Biochemist: A phenylalanine sits in a loop of this target, among several acidic residues. What are we starting from?

The target, a Cupin 2 conserved barrel domain-containing protein from Acytosteliales: MNKRGVIEYSNVGNLLDNVPVVKTDGDEVFESLFDKQGIKIERIVSNGQCSPDDFWYDQEQEEWVFLIKGSASLEIKDDKTPTSTRMIDLVPGSYVQIPAHLKHRVAKTDTTQQTIWLALFFPSSKLN

The starting 64-residue minibinder: NFNMTFKELRELIEELKEELGPEEYLEALQEIEREIEEDGVKPRYYPAAVQNAIDEVRRAIAAQ

This is the structural model for those sequences.
């Protein structure tokens, strides 16, 4: 410890620092911040990318995704009405809790600036 | 070194599903999953598509 309880250690970061440059015609960048015992934390940087046509994520892990900078829209399948979807617009500070196996996709991301996401993935147990 | 496009990956998954029995299909999918992980630079939907297929075939095997 130094200066009145301020802790100096190498594990202090800022999601807005050292942001990789993502080209609009390139791929999103995914950076692992933590990956142990089934728990994952990632920074994601987008610049206009969205999910491929007709592709839906359907993952075993529970996900919490936070929008830090920029904007995006998620499309989520309604589990009570399988033919309908729900669009969720995200602004800085927004977060979405995505339960295991809830089908979702990125409908769009901001085309005027880079979008920075923080994604947390947790193990989930399925009931039989 | 995974140099397949996403369209080619989806086509490969479909082809393997049609050509192989469920257990062989699962093993092939798991090998593709390892290759994508070792590459480490593909967009998230690449491993996600493979995992979707793995989950589907595991359910089919369990229902036999």
């Amino acid at each position: 410890m130094n200066k009145r309880g301020v802790i100096e250690y190498s594990n202090v970061g800022n999601l807005l620092d050292n942001v990789p440059v993502v080209k609009t015609d390139g791929d999103e960048v995914f950076e692992s911040l933590f990956d142990k015992q089934g728990i994952k934390i990632e920074r994601i940087v987008s610049n206009g990318q969205c999910s491929p046509d007709d592709f839906w994520y359907d993952q075993e892990q529970e996900e919490w995704v936070f929008l830090i900078k920029g904007s995006a829209s998620l499309e989520i399948k309604d589990d009570k009405t399988p033919t309908s979807t729900r669009m969720i617009d995200l602004v800085p500070g927004s977060y979405v809790q995505i339960p295991a196996h809830l089908k979702h996709r990125v409908a769009k991301t901001d085309t005027t600036q880079q979008t920075i996401w923080l994604a947390l993935f947790f193990p989930s147990s399925k009931l039989n | 070194n995974f140099n397949m496009t996403f369209k080619e990956l989806r086509e490969l998954i479909e082809e393997l599903k049609e050509e192989l029995g469920p257990e062989e299909y699962l093993e092939a999918l798991q090998e593709i999953e390892r290759e994508i992980e070792e590459d480490g630079v593909k967009p998230r939907y690449y491993p996600a598509a493979v995992q979707n297929a793995i989950d589907e075939v595991r359910r089919a095997i369990a229902a036999q």

Structural biologist: That residue is the target's Phe55, and the binder's first and third helices both reach it. All structures and binding outcomes here are computed, not measured. The best design so far serves as the reference for each comparison.

Biochemist: What about Arg44 to Asp with Asn52 to Ser, in the binder's third helix?

Structural biologist: Predicted affinity falls, so the reference stands. Arg44 forms a salt bridge with target Glu42, whereas Asp brings negative charge near target Glu28. Ser52 trades a backbone hydrogen bond to target Trp56 for one to Asp58. Either edit could be responsible.

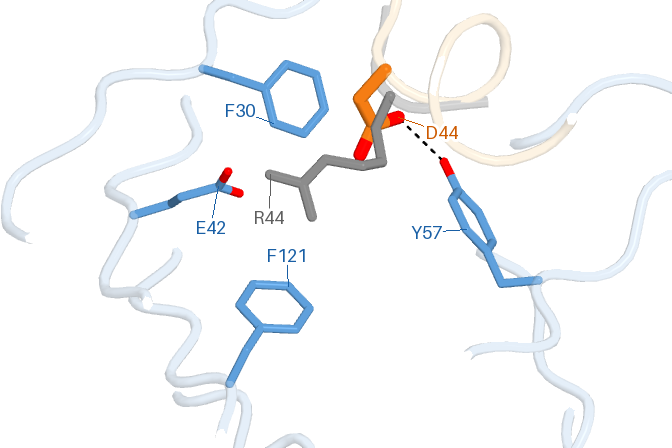
Arg44 to Asp near target Phe30, Glu42 and Tyr57, with the old side chain gray, the new orange and target residues blue. Dashes in these pictures mark polar contacts in a single prediction; the text goes by what most predictions agree on, which may be fewer bonds.

Biochemist: Arg10 to Met in the first helix, with Asp39 to Gly in the second?

Structural biologist: Predicted binding is greatly improved, and this becomes the reference. Contacts hardly explain it: Arg10's hydrogen bond to the target's Asp53 backbone disappears, and neither new residue touches the target steadily. Binder Lys42 does gain contact with target Asp27, perhaps because glycine lets the nearby loop adjust.

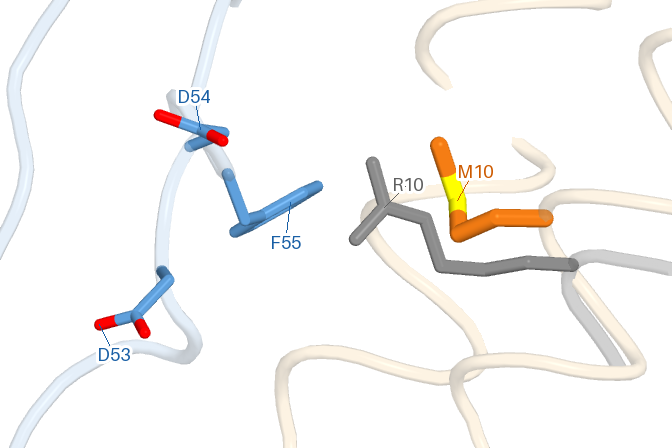
Arg10 to Met beside target Asp53, Asp54 and Phe55.

Biochemist: Asn52 to Gln and Asp55 to Asn, in the third helix?

Structural biologist: This is a better predicted binder, and both edits carry forward. Gln52 keeps the backbone hydrogen bonds to target Trp56 and Asp58 and also rests against Tyr57. Asn55 replaces a like-charge encounter with target Glu60 with a hydrogen bond. Both plausibly contribute.

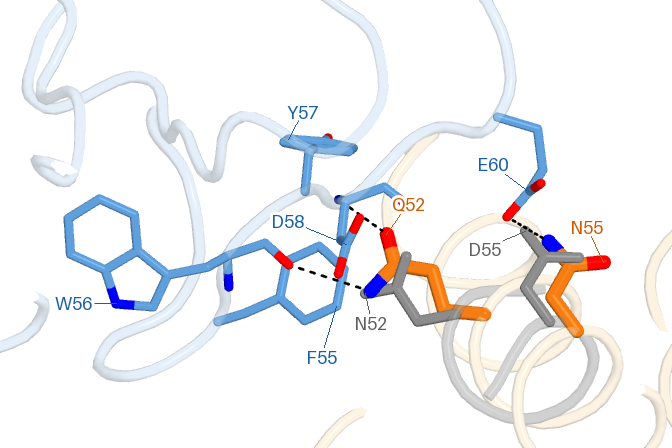
Asn52 to Gln and Asp55 to Asn along target Trp56, Tyr57, Asp58 and Glu60.

Biochemist: Lys42 to His, in the loop before that helix, with Asn55 to Phe?

Structural biologist: Predicted affinity falls sharply. His42 lets go of target Asp27. The new phenylalanine touches target Glu60 but cannot hydrogen-bond to it, and binder Arg59 loses its salt bridge to that glutamate.

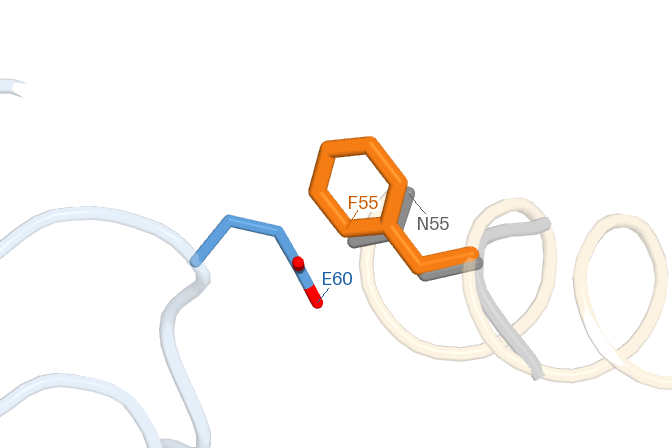
Asn55 to Phe beside target Glu60.

Biochemist: Arg44 to Val with Gln52 to Lys?

Structural biologist: The design is much less likely to bind, by the model, which cannot place it reliably. Valine cannot replace the salt bridge to target Glu42, and lysine lacks the amide that bonded to the target's backbone, but their effects cannot be separated.

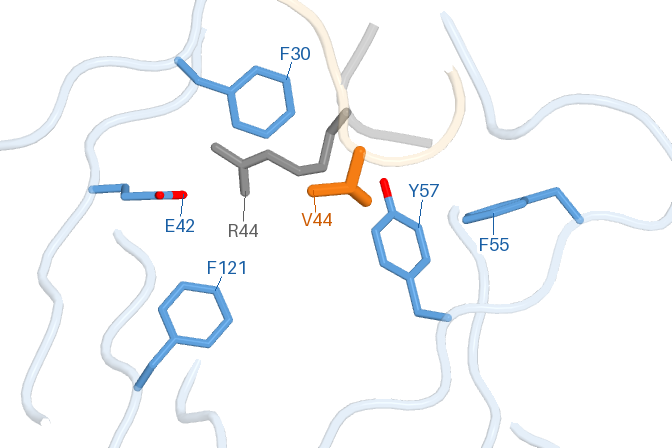
Arg44 to Val near target Phe30, Glu42 and Tyr57.

Biochemist: Pro43 to Lys, in the binder's loop?

Structural biologist: Predicted affinity rises, giving a new reference. Proline merely lies against target Asp27, while lysine forms a salt bridge with it. Complementary charge is the likely benefit.

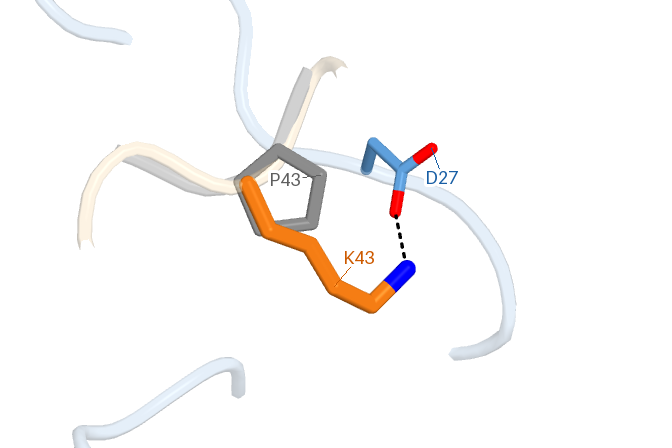
Pro43 to Lys beside target Asp27.

Biochemist: Gln52 to Arg with Asn55 to Leu?

Structural biologist: The pair is predicted to be very harmful, and the binder's placement becomes uncertain. The amides that met the target's Trp56 to Glu60 stretch are gone. Adding positive charge near acidic residues seems no guarantee of a fit.

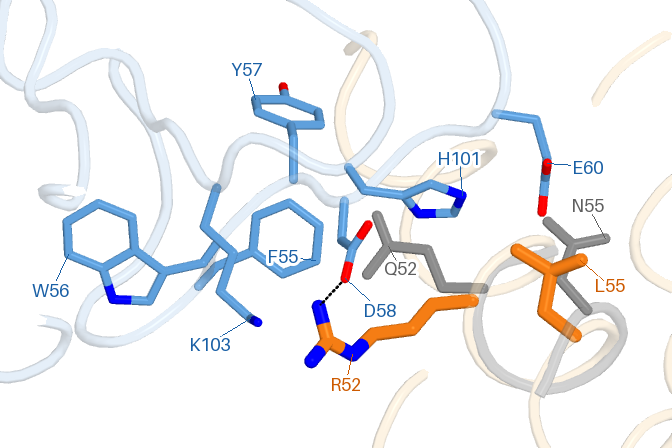
Gln52 to Arg and Asn55 to Leu near target Trp56, Asp58 and Glu60.

Biochemist: Lys43 to His with Tyr45 to Val, at the start of the third helix?

Structural biologist: That makes a far poorer predicted binder. Histidine, mostly neutral, only grazes target Asp27, so the salt bridge goes. Tyr45 covers target Pro52 and Phe55; the smaller valine meets Phe55 and Tyr57 but leaves the proline.

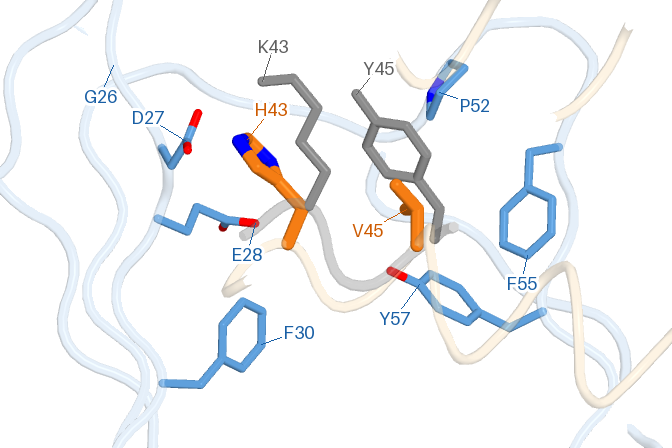
Tyr45 to Val and Lys43 to His near target Asp27, Pro52, Phe55 and Tyr57.

Biochemist: Phe6 to Tyr, in the first helix?

Structural biologist: Predicted binding is reduced. Either ring sits against target Pro52 and Phe55, and binder Ala48 even gains contact with Phe55, so the contacts don't explain it. Possibly the hydroxyl is unwelcome in these nonpolar surroundings.

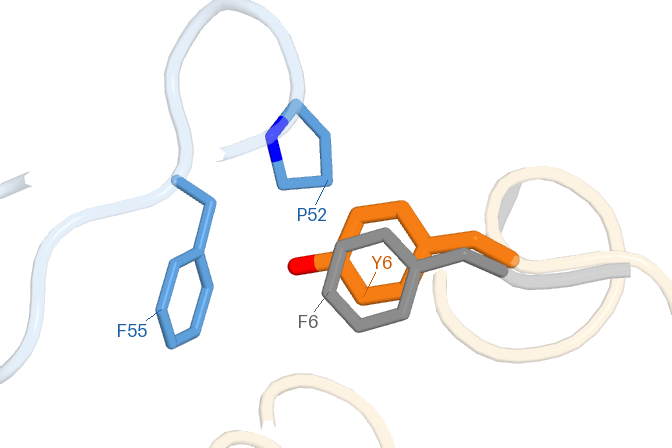
Phe6 to Tyr against target Pro52 and Phe55.

Biochemist: Arg44 to Asn by itself?

Structural biologist: Predicted affinity falls. Asparagine still touches target Phe30 and adds a hydrogen bond to Tyr57, but the salt bridge with Glu42 is lost. That suggests arginine's charge and reach are worth more than the new bond.

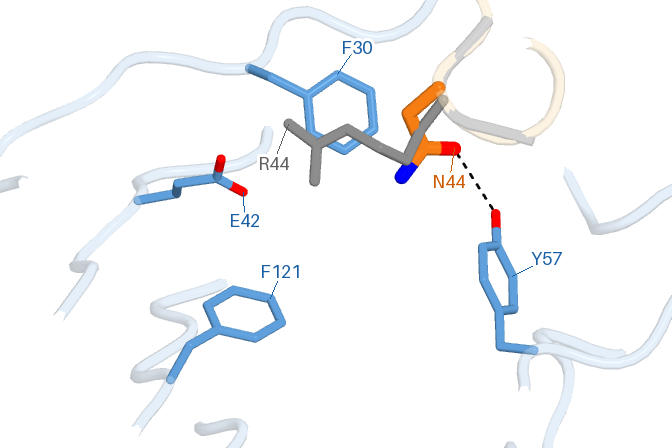
Arg44 to Asn among target Phe30, Glu42 and Tyr57.

Biochemist: And Tyr45 to Asn?

Structural biologist: By the model, binding becomes far less likely, with no dependable arrangement of the complex. A small polar amide probably cannot replace a broad ring over target Pro52 and Phe55.

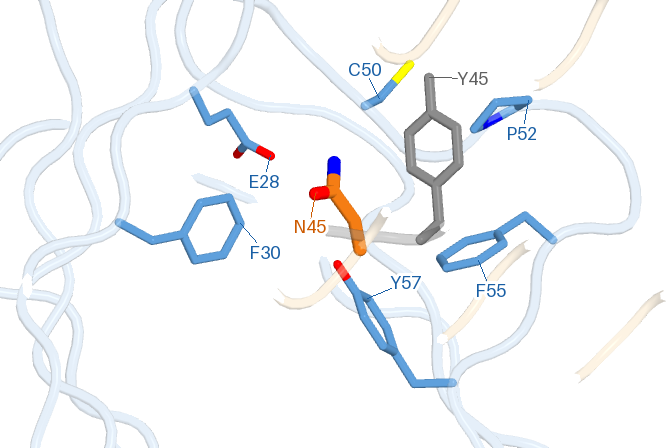
Tyr45 to Asn near target Pro52, Phe55 and Tyr57.

Biochemist: Phe6 to Val?

Structural biologist: The edit is predicted to be very harmful, and the model no longer settles on a binding position. Valine is nonpolar but short and branched, so it presumably cannot span target Pro52 and Phe55 as phenylalanine does.

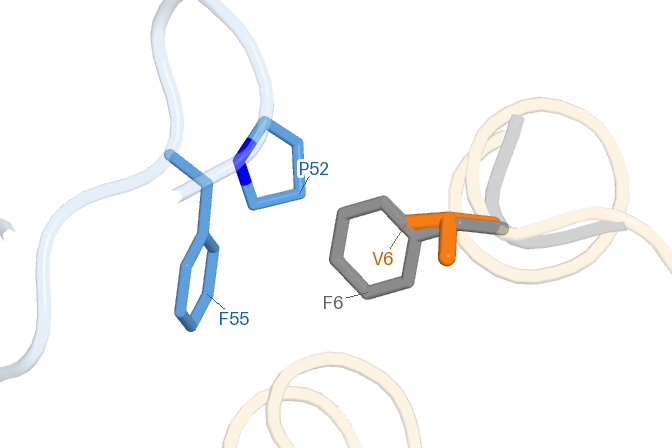
Phe6 to Val, laid onto the reference's pose, beside target Pro52 and Phe55.

Biochemist: Arg44 to Ser with Asn55 to Phe?

Structural biologist: Predicted binding is greatly reduced. Serine touches target Phe30 and hydrogen-bonds to Tyr57, but gives up the Glu42 salt bridge. The phenylalanine sets a nonpolar ring against charged target Glu60, which may add to the cost.

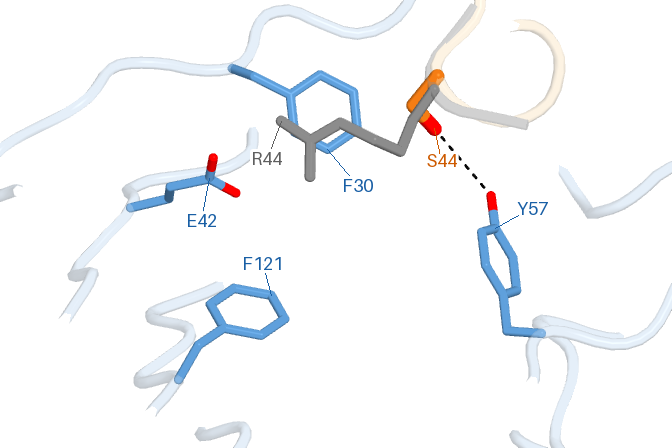
Arg44 to Ser among target Phe30, Glu42 and Tyr57.

Biochemist: Lys43 to Leu, with Arg59 to Asn further along the third helix?

Structural biologist: This is a much poorer predicted binder. Leucine touches target Asp27 without pairing with its charge, and Asn59 loses hold of target Glu60. Binder Asn55 gains a hydrogen bond to Glu60, apparently too little to offset the lost salt bridges.

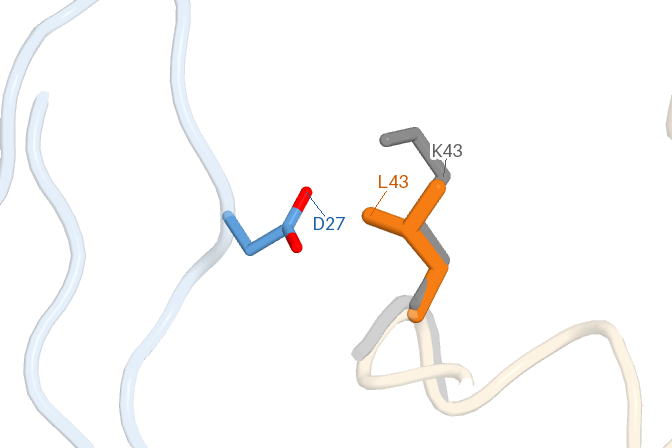
Lys43 to Leu beside target Asp27.

Biochemist: Lys42 to Asp?

Structural biologist: Predicted affinity falls steeply. The residue still touches target Asp27, but negative now faces negative. Repulsion is the likely cause, and a hydrogen bond gained between binder Asn55 and target Glu60 does not compensate.

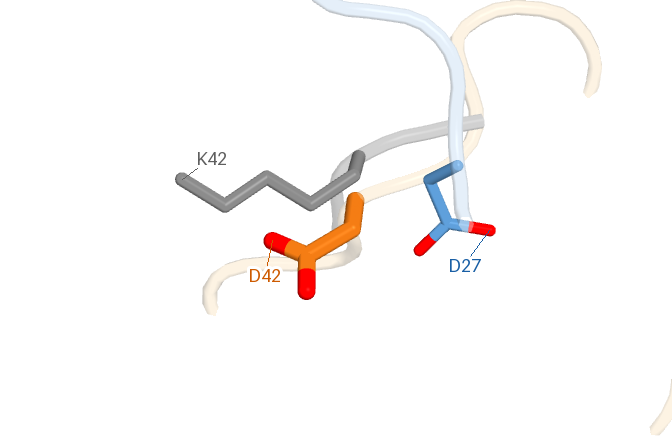
Lys42 to Asp beside target Asp27.

Biochemist: Tyr45 to Arg?

Structural biologist: The model finds it much less likely to bind and offers no trustworthy docking. Arginine is large, but its flexible, charged side chain seems a poor substitute for a ring on target Pro52 and Phe55.

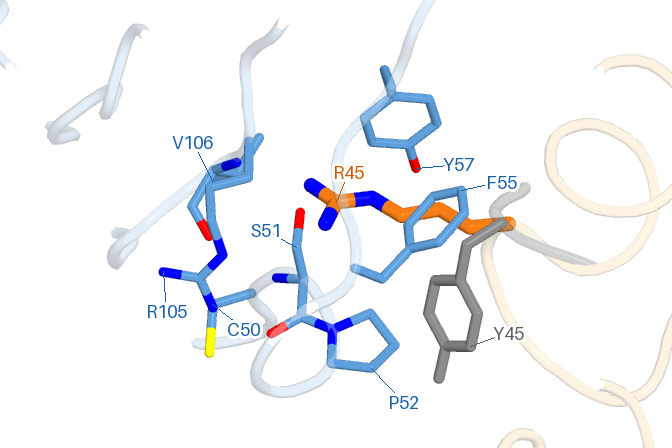
Tyr45 to Arg, laid onto the reference's pose, near target Pro52, Phe55 and Arg105.

Biochemist: Tyr45 to Asp with Arg59 to His?

Structural biologist: Together they are predicted to be very harmful. Asp45 keeps target Pro52 and hydrogen-bonds to Tyr57, but abandons Phe55. His59 only brushes target Glu60, where arginine made a salt bridge. Either loss could matter.

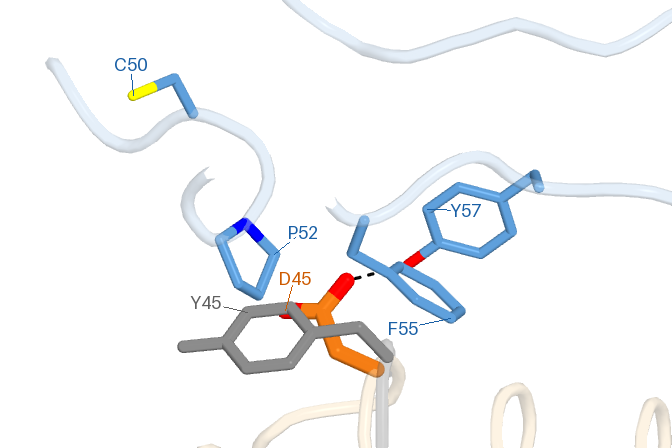
Tyr45 to Asp near target Pro52, Phe55 and Tyr57.

Biochemist: Gln52 to Met?

Structural biologist: Predicted binding is essentially unchanged, so the reference keeps glutamine. Methionine gives up the backbone hydrogen bonds to target Trp56 and Asp58, but still lies along Tyr57 and Asp58 and adds Phe55. Nonpolar contact appears to make up the difference.

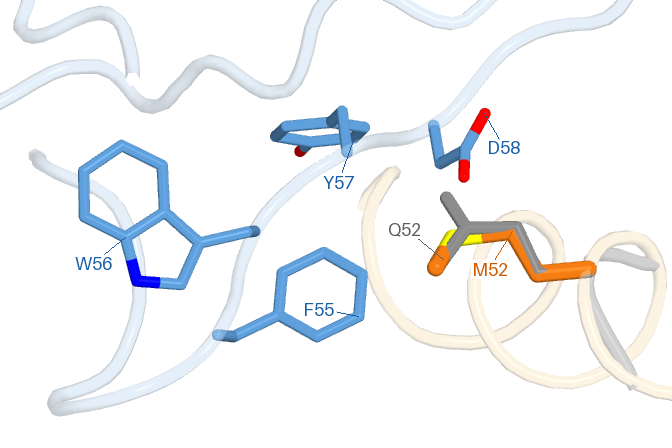
Gln52 to Met along target Phe55, Trp56, Tyr57 and Asp58.

Biochemist: Phe6 to Leu with Arg44 to Tyr?

Structural biologist: Predicted affinity falls a long way, and how the binder sits is unclear. Leucine removes a ring from target Pro52 and Phe55, while tyrosine cannot form the salt bridge with target Glu42. The blame cannot be divided.

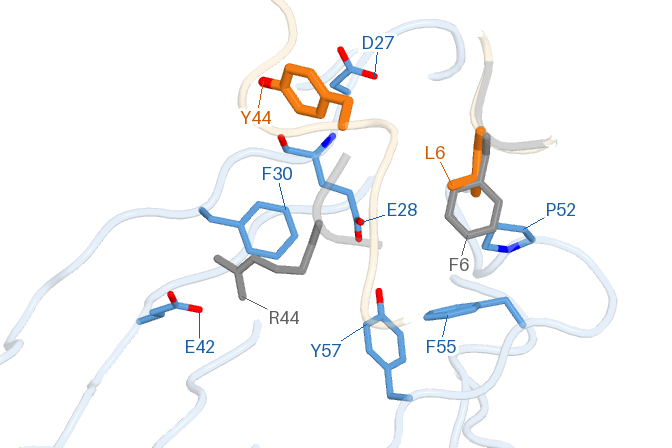
Arg44 to Tyr and Phe6 to Leu, laid onto the reference's pose, near target Phe30, Glu42, Pro52 and Phe55.

Biochemist: Which design is best overall?

Structural biologist: The one carrying Arg10 to Met, Asp39 to Gly, Pro43 to Lys, Asn52 to Gln and Asp55 to Asn. It is a far better predicted binder than the start, with a confidently modelled interface.

Its sequence: NFNMTFKELMELIEELKEELGPEEYLEALQEIEREIEEGGVKKRYYPAAVQQAINEVRRAIAAQ

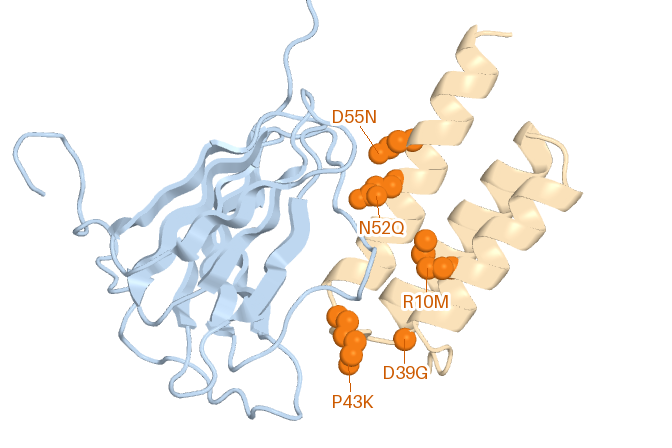
The final complex, target pale blue and binder pale orange, with side chains that differ from the start as orange spheres.

Biochemist: So what does this target want from a binder?

Structural biologist: The predictions favor aromatic rings over the target's Pro52 and Phe55: phenylalanine at binder position 6 and tyrosine at 45. Around them, they favor positive side chains facing the target's acids, with Lys42 and Lys43 at Asp27, Arg44 at Glu42 and Arg59 at Glu60, though Arg59 was only changed alongside other edits.

Binder position 52 suits glutamine or methionine lying along target Tyr57 and Asp58, and 55 appears to suit a neutral amide. Met10 and Gly39 are favored as a pair, for unclear reasons.

The predictions argue against shrinking either ring, adding a hydroxyl at 6, putting charge at 45, removing Arg44's charge or facing target Asp27 with an acid. Designs with a positive residue at 52 or a bulky nonpolar one at 55 also fare badly, although each carries a second edit.